# Fitting a minibinder to a NUDIX hydrolase

A surface that mixes charged side chains, exposed backbone and nonpolar patches poses a chemical problem for a binder. Covering the nonpolar patches is favorable, but each polar group that loses contact with water needs a new partner. The site considered here, on a NUDIX hydrolase from Actinomycetes, presented such a mixture to a 63-residue minibinder, which met it with a long loop and two helices.

Target sequence: MATPDFVRELRTQVGSQLLFLPGVTALVFDDRGRLLLNRRSDTGNWAVLGGIVEPGEQPADAAAREVLEETGVRVAVERLVAVLTSEEVNYPNGDLAQFLSVVFRCRAVSGEARVADDESLEVGWFALDALPKLSERSLAVIACAAGDGPAWFRAPLS

Starting binder sequence: QYYYFYFDDDYVDDAYDFHDTEAGNRAYLARLRRLYERLRAAGFGPILAVIMAQIRRIERKLQ

A model of the two together, with the target as the first chain:
């Protein structure tokens, strides 16, 4: 999904300064325990699915919407896996952003995974022992989702 | 079109090469080893198999 309209509007008013935005990550598993990934058109790298929560939208609805829009897969959102604040992201155009990230484990219910918008070059299912290169953050939240513990959060600094 | 898909993970790794090159694989391996130790220290024992599988695959590429 392209940049949401509310973000575009904010940028017209504040330029490139840091925006703190609500994000979601969807860790989508099939019945064989494979993880759904997309290869992003902007970076060329494999990544977990996700996006921005829009005004008036619940995070779980945003997670399901983003997966459907990007891949055509419909999901059941099963549980909260983690909540974290991202590193600051400095985009090549100079925009600064940072995200409050809400991470869900999801189960694929229907639909054939495919490239369904212009944000992905490829979409695919990967066994956890054969993942492509992923960021440290993605690997950490995948590890949380593979377990059965409570939602993860970092302990406060002392 | 200048759209960068605002996503909490997309440019944190800009300095890493995710392509299958020797330099990229060495950088990625170093990151995986640090991540493994952090997760182990935090008590994520059974989940470490995912990270270890990646470590072993990259090590084989560098032989």
């Amino acid at each position: 999904m392209a940049t949401p309209d509310f973000v575009r509007e904010l940028r017209t008013q504040v330029g490139s300064q840091l925006l703190f935005l609500p994000g979601v990550t969807a860790l989508v598993f099939d019945d064989r325990g494979r993880l759904l990934l997309n290869r992003r058109s902007d970076t060329g790298n494999w990544a977990v699915l996700g996006g921005i929560v829009e005004p008036g939208e619940q995070p779980a609805d945003a997670a399901a919407r983003e997966v459907l829009e990007e891949t055509g897969v419909r999901v059941a959102v099963e549980r909260l896996v983690a909540v974290l604040t991202s590193e600051e992201v400095n985009y090549p155009n100079g925009d600064l952003a940072q995200f409050l990230s809400v991470v869900f484990r999801c189960r694929a219910v229907s639909g054939e995974a495919r490239v369904a918008d212009d944000e992905s070059l490829e979409v695919g299912w990967f066994a956890l022992d054969a993942l492509p290169k992923l960021s440290e953050r993605s690997l950490a939240v995948i590890a949380c989702a593979a377990g059965d513990g409570p939602a993860w959060f970092r302990a406060p600094l002392s | 079109q200048y759209y960068y898909f605002y996503f909490d993970d997309d440019y944190v790794d800009d300095a890493y090469d995710f392509h299958d090159t020797e330099a990229g694989n060495r950088a990625y391996l170093a990151r995986l080893r640090r991540l493994y130790e952090r997760l182990r220290a935090a008590g994520f024992g059974p989940i470490l198999a995912v990270i270890m599988a990646q470590i072993r695959r990259i090590e084989r590429k560098l032989q």

All structures and binding effects described here were computed, and experiments would be needed to confirm them. Each variant made one change to the working design, the best binder up to that point, and was compared with it.

## Q54I

Q54, in the binder's second helix, hydrogen-bonded to the backbone of target L131 and P132. As a result of Q54I, predicted affinity decreased.

Isoleucine only grazed target L139, and contacts between binder I51 and target L139 and between binder Y6 and target D95 disappeared. A hydrocarbon side chain cannot replace an amide's hydrogen bonds, so the target backbone was probably left without a partner. Q54 was retained.

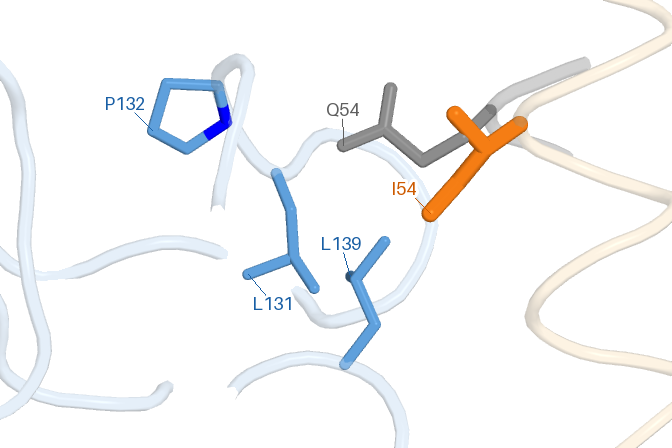
Q54I near target L131, P132 and L139, with the old side chain in gray, the new one in orange and target residues in blue. Here and below, any dashes link polar atoms that lie close in one sampled model; the text counts only contacts that most of the models share.

## I47E

I47, also in the binder's second helix, rested against target A143. The I47E variant gained predicted affinity and became the working design.

Glutamate kept that contact, while binder F44 reached target A143 and binder Y2 met target R11. The methylene groups of glutamate may have supplied enough packing for a small alanine while its charged tip remained in water.

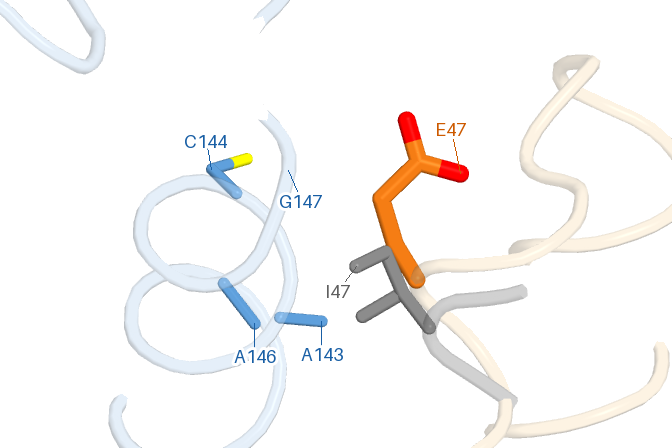
I47E with target A143, C144, A146 and G147.

## D17Y

D17, in the binder's long loop, hydrogen-bonded to target K133 through its backbone. The D17Y change boosted computed affinity for the target and was carried forward with I47E.

Tyrosine preserved the backbone bond and added no contact of its own. Binder F18 gained target S135, whereas binder I51 lost target L139 and binder Q54 lost target L131. The loop may have settled more favorably, but these contacts did not clearly explain the gain.

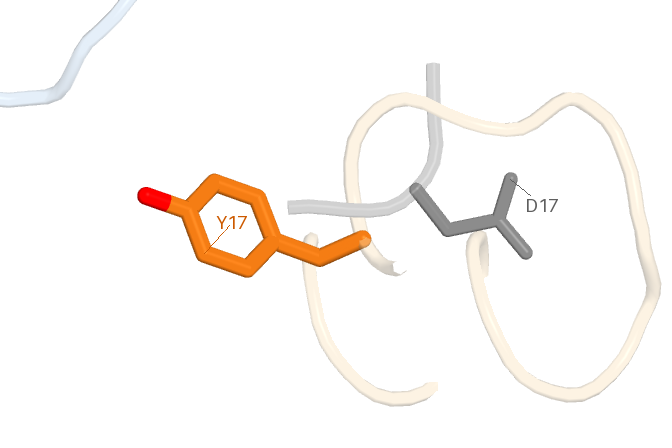
D17Y, with no target residue close enough to be drawn.

## F7N

F7, in the binder loop, lay against target R40 and E119, and its backbone hydrogen-bonded to that of target G51. When F7N was introduced, the modelled complex was about as tight as before.

Asparagine kept the backbone bond and formed hydrogen bonds to the same charged residues, while binder F18 lost target S135. Polar bonding apparently compensated for the ring's packing without surpassing it. The working design kept F7.

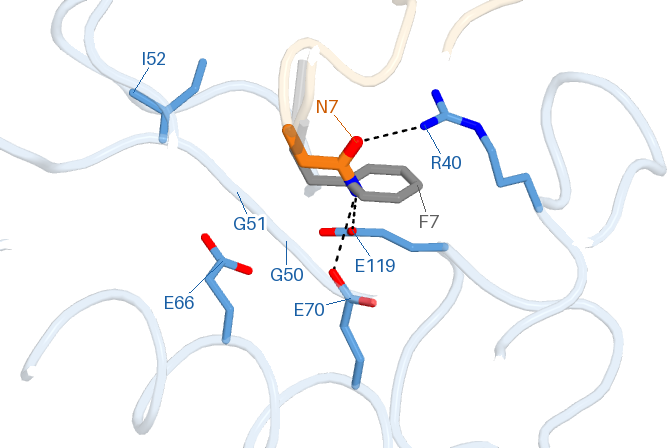
F7N with target R40, G50, G51, I52, E66, E70 and E119.

## V50M

V50, in the binder's second helix, touched target I142 and A143. With V50M, predicted affinity held.

Methionine maintained these contacts and extended to target L128. Binder Q54 regained its bond to the backbone of target L131, but binder Y11 and F18 lost target D42 and S135, respectively. The added reach may have been offset by those losses or by the cost of ordering a flexible side chain. The change was not kept.

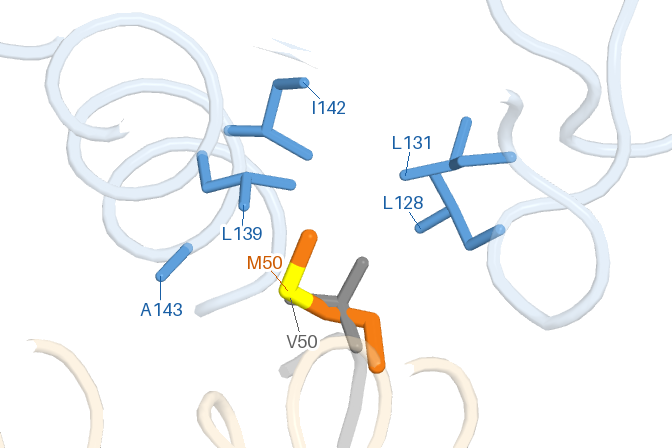
V50M with target L128, L131, L139, I142 and A143.

## L32I

L32, in the binder's first helix, made only glancing contact with target L139. The L32I variant gained affinity in the prediction, and the change joined I47E and D17Y in the working design.

Isoleucine packed against target L139, as binder I51 now did again, and binder V50 reached target L128. Leucine and isoleucine are isomers, so the benefit probably came from shape. Moving the branch closer to the backbone seemed to let both helices fit this nonpolar patch more closely.

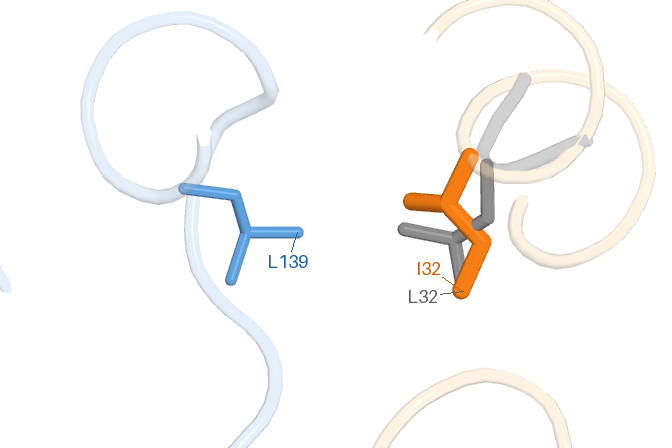
L32I with target L139.

## G24E

G24, in the binder's first helix, lay just within reach of target K133. The G24E change compromised predicted affinity for the target.

Glutamate formed no lasting contact, despite the nearby lysine. The distant binder loop also shifted: F5 and Y6 gained hydrogen bonds, while F7 lost target E119 and D9 lost target F99 and S101. A large charged group may have been hard to accommodate in place of glycine, though the cause was uncertain. G24 stayed.

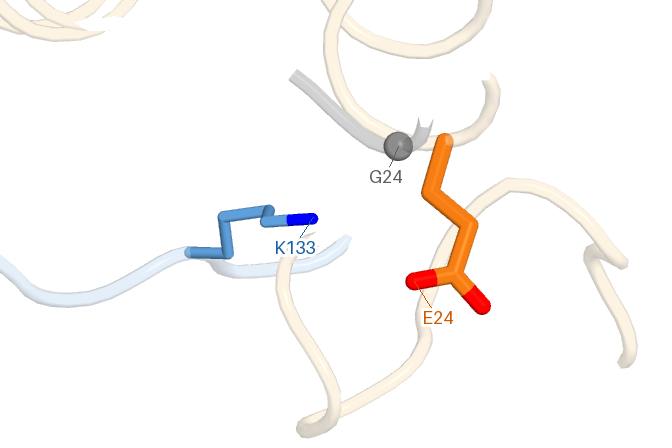
G24E with target K133.

## F18Y

F18, in the binder loop, nestled against target N45, K133, L134 and S135. When F18Y was introduced, the computed strength of the complex was essentially no different.

Tyrosine kept these contacts except that with target L134. The shared aromatic ring probably did similar work in both residues, and the added hydroxyl found no hydrogen-bond partner on the target. F18 was retained.

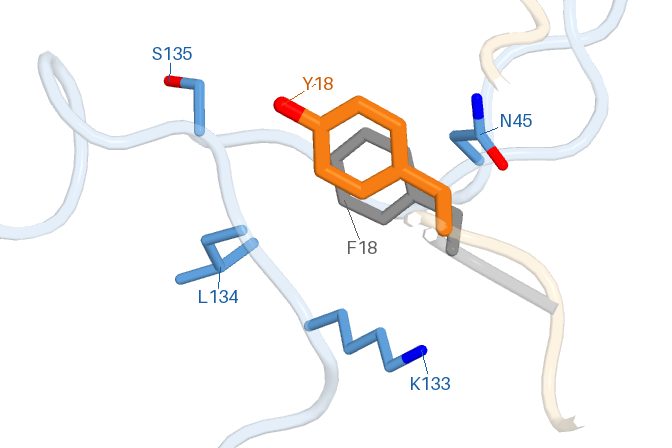
F18Y with target N45, K133, L134 and S135.

## V12A

V12, in the binder loop, brushed target T43, N45 and S135. After V12A, expected affinity held.

Alanine kept only a faint contact with target N45. Binder Y2 met target R8 and the backbone of binder F5 bonded to target R40 and D42, while binder D9 lost target F99. Valine's extra methyl groups apparently contributed little, but removing them offered no advantage, and V12 remained.

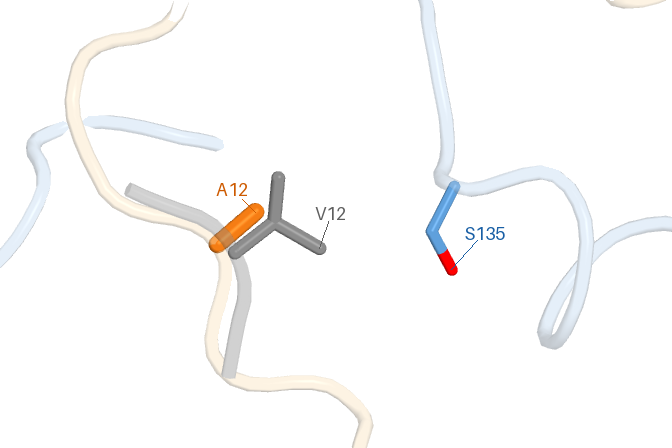
V12A with target S135.

## L35Y

L35, in the binder's first helix, sat against E136 and L139 of a target helix. The L35Y variant showed a large loss of predicted affinity and was set aside.

Tyrosine touched target E136 and A140 but no longer L139. In the binder loop, F7 exchanged target E119 for G50, and D9 lost target F99 and S101. The long, rigid ring probably could not fit where leucine had, and the mismatch may have disturbed the wider interface.

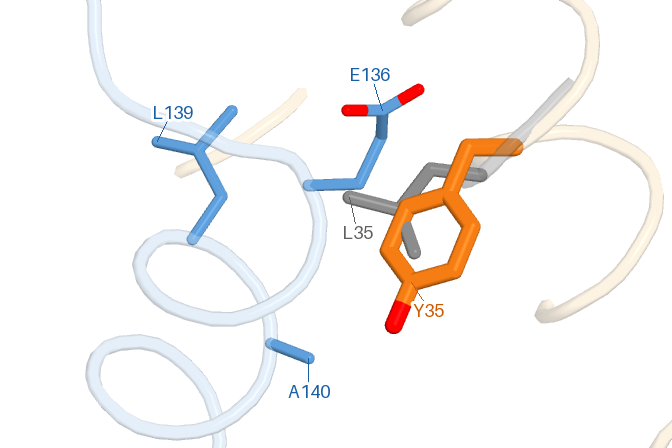
L35Y with target E136, L139 and A140.

## D9P

In the working design, binder loop residue D9 touched target S86 and F99, hydrogen-bonded to S101 and formed a salt bridge with R137. The D9P change spared predicted affinity for the target.

Proline gave up the polar bonds and rested against target G23 and F99. Aspartate pays a price for shedding water, so its bonds may have yielded only a modest net benefit, which proline could match through packing and rigidity. The working design kept D9.

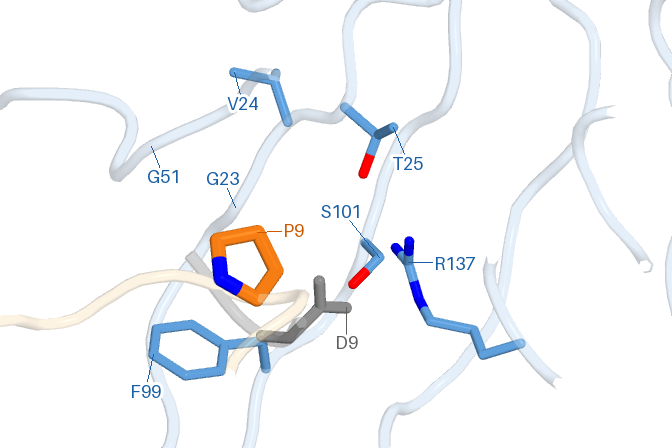
D9P with target G23, V24, T25, G51, F99, S101 and R137.

## D14E

D14, in the binder loop, had no persistent contact with the target. When D14E was introduced, the modelled complex was neither clearly tighter nor weaker.

Glutamate also found no partner. Lengthening the side chain by a methylene group presumably left the same charge in water, and the change was not adopted.

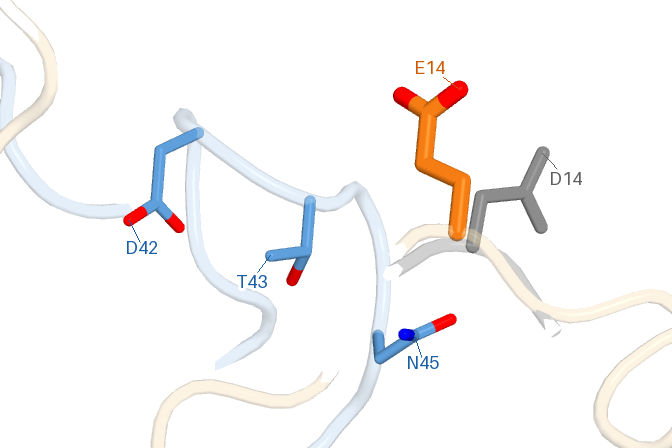
D14E with target D42, T43 and N45.

## Y4D

Y4, near the binder's amino terminus, leaned on target P92. Following Y4D, computed affinity held.

Aspartate only skimmed target T3, but the backbone of binder Y3 hydrogen-bonded to that threonine, and binder Y6 bonded to target R11. Either the contact between ring and proline was worth little, or the rearranged loop made up for it. Y4 was retained.

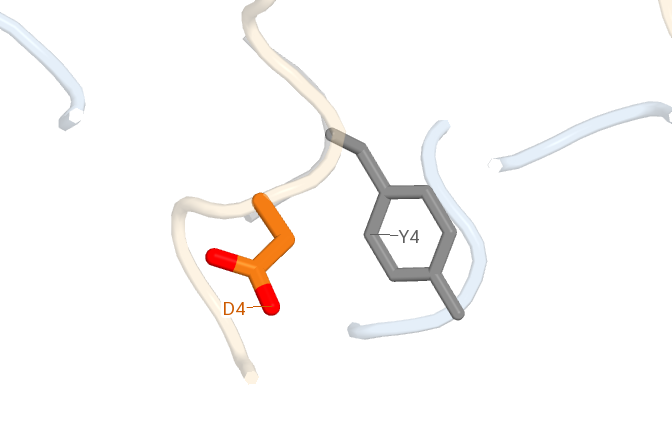
Y4D, with the old binder laid onto the new pose and no target residue close enough to be drawn.

## Y4V

The same binder tyrosine, with its contact to target P92, was changed to valine. The Y4V variant kept its predicted affinity.

Valine scarcely reached target A2, and binder F7 traded target E119 for G50. Since a charged residue and a small nonpolar one both served about as well as tyrosine, this position seemed to place few demands on its side chain. The working design was unchanged.

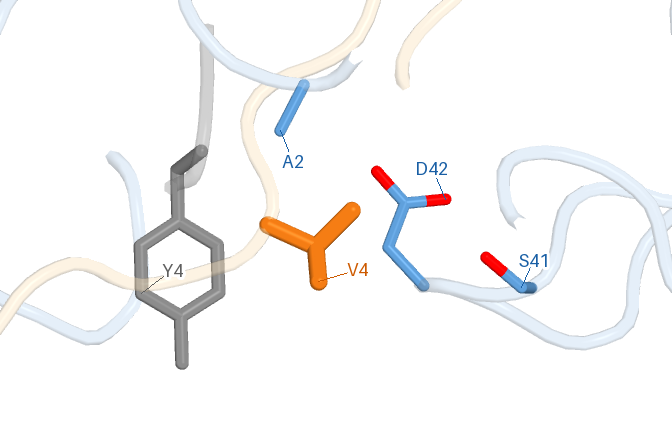
Y4V with target A2, S41 and D42, the old binder laid onto the new pose.

## Y2S

Y2, at the beginning of the binder loop, lay against target N93. The Y2S change left expected affinity for the target largely intact.

Serine made no stable contact. Chain ends are often mobile, which may explain why losing an aromatic contact here mattered so little. The change was not carried forward.

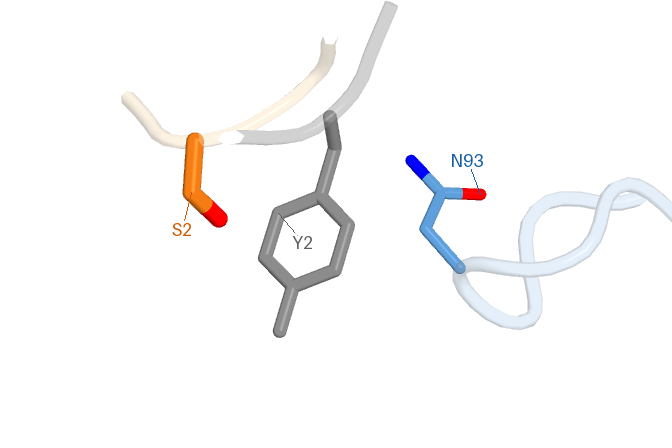
Y2S with target N93.

## N25V

N25, in the binder's first helix, hydrogen-bonded to target K133. When N25V was introduced, the complex was predicted to be far weaker.

Valine had no lasting hold on the target, and binder F18, L35 and I58 lost their contacts with target S135, L139 and K133, respectively. A new contact between binder Y4 and target D42 did not make up the difference. The asparagine amide probably helped position the lysine and the binder segments around it, a role that valine could not fill. N25 stayed.

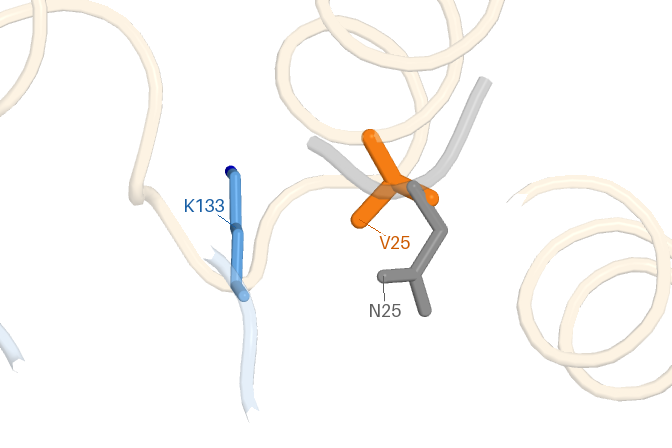
N25V with target K133.

## F5Y

F5, in the binder loop, made marginal contacts with target A2, T3 and Y91. With F5Y, predicted affinity held.

Tyrosine remained in light contact with target T3 and Y91. Its hydroxyl made no new bond to the target, so one loosely engaged ring had apparently replaced another. F5 was retained.

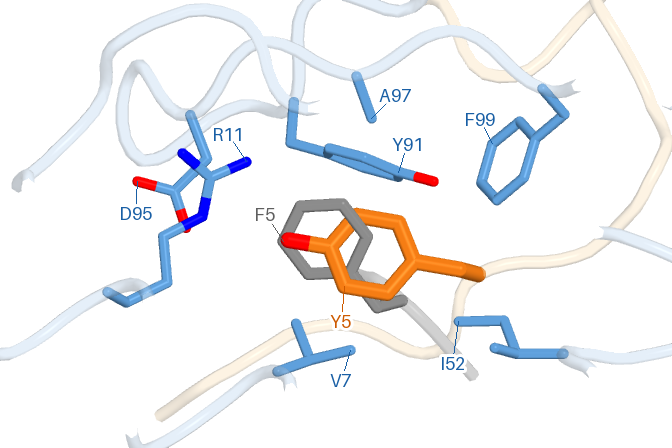
F5Y with target V7, R11, I52, Y91, D95, A97 and F99.

## F18L

Binder F18, which covered target N45, K133, L134 and S135, was changed to leucine. The F18L variant kept its computed affinity.

Leucine reached only target N45 and K133, and the backbone of binder V12 gained a hydrogen bond to target N45. Together with F18Y, this suggested that a bulky side chain against target N45 and K133 was sufficient, whether aromatic or not. The working design kept F18.

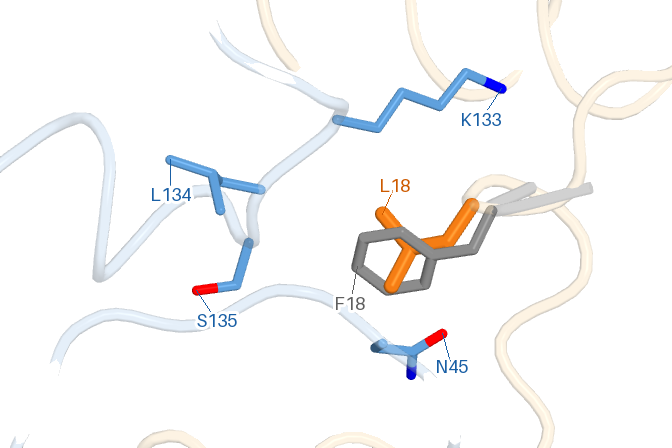
F18L with target N45, K133, L134 and S135.

## Y3M

Y3, in the binder loop, had no consistent partner on the target. The Y3M change spared predicted affinity.

Methionine grazed target D42, and the backbone of binder F5 bonded to target R40 and D42. Those bonds had also appeared with V12A without a benefit, suggesting that the loop had several arrangements of similar energy. The change was not kept.

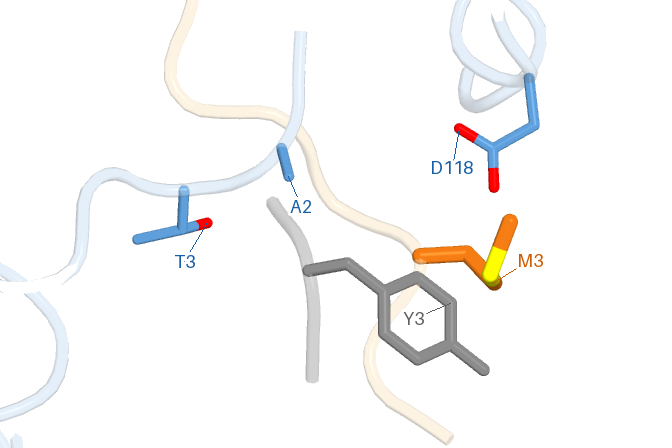
Y3M with target A2, T3 and D118.

## The design with I47E, D17Y and L32I

The best design overall combined I47E, D17Y and L32I. It was predicted to bind far better than the starting binder, and its interface was modelled with confidence.

Final binder sequence: QYYYFYFDDDYVDDAYYFHDTEAGNRAYLARIRRLYERLRAAGFGPELAVIMAQIRRIERKLQ

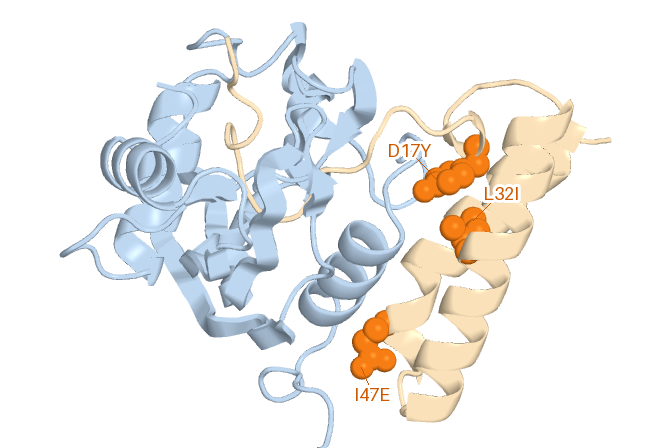
The whole final complex, with the target in pale blue, the binder in pale orange and the side chains that differ from the start as orange spheres.

## What this target wanted from a binder

The predictions favored polar partners for the target loop around P132 and K133. Binder N25 bonded to the lysine and binder Q54 to the neighboring backbone, and a branched hydrocarbon was unfavorable at either position, especially 25. The backbones of binder Y17 and H19 also engaged the lysine. Tyrosine was preferred to aspartate at binder position 17 for unclear reasons, while position 18 accepted phenylalanine, tyrosine or leucine.

Along the target helix bearing L139 and A143, the predictions favored aliphatic side chains of matching shape: isoleucine over leucine at binder position 32, and leucine strongly over tyrosine at 35. Valine or methionine served at binder position 50, whereas 47 did better with glutamate than with isoleucine.

The binder's amino-terminal loop made extensive contacts, yet the individual changes tried from positions 2 to 14 left predicted affinity about the same. The choices to avoid lay in the binder's helices: nonpolar replacements for the amides at 25 and 54, a large ring at 35, and glutamate in place of glycine at 24.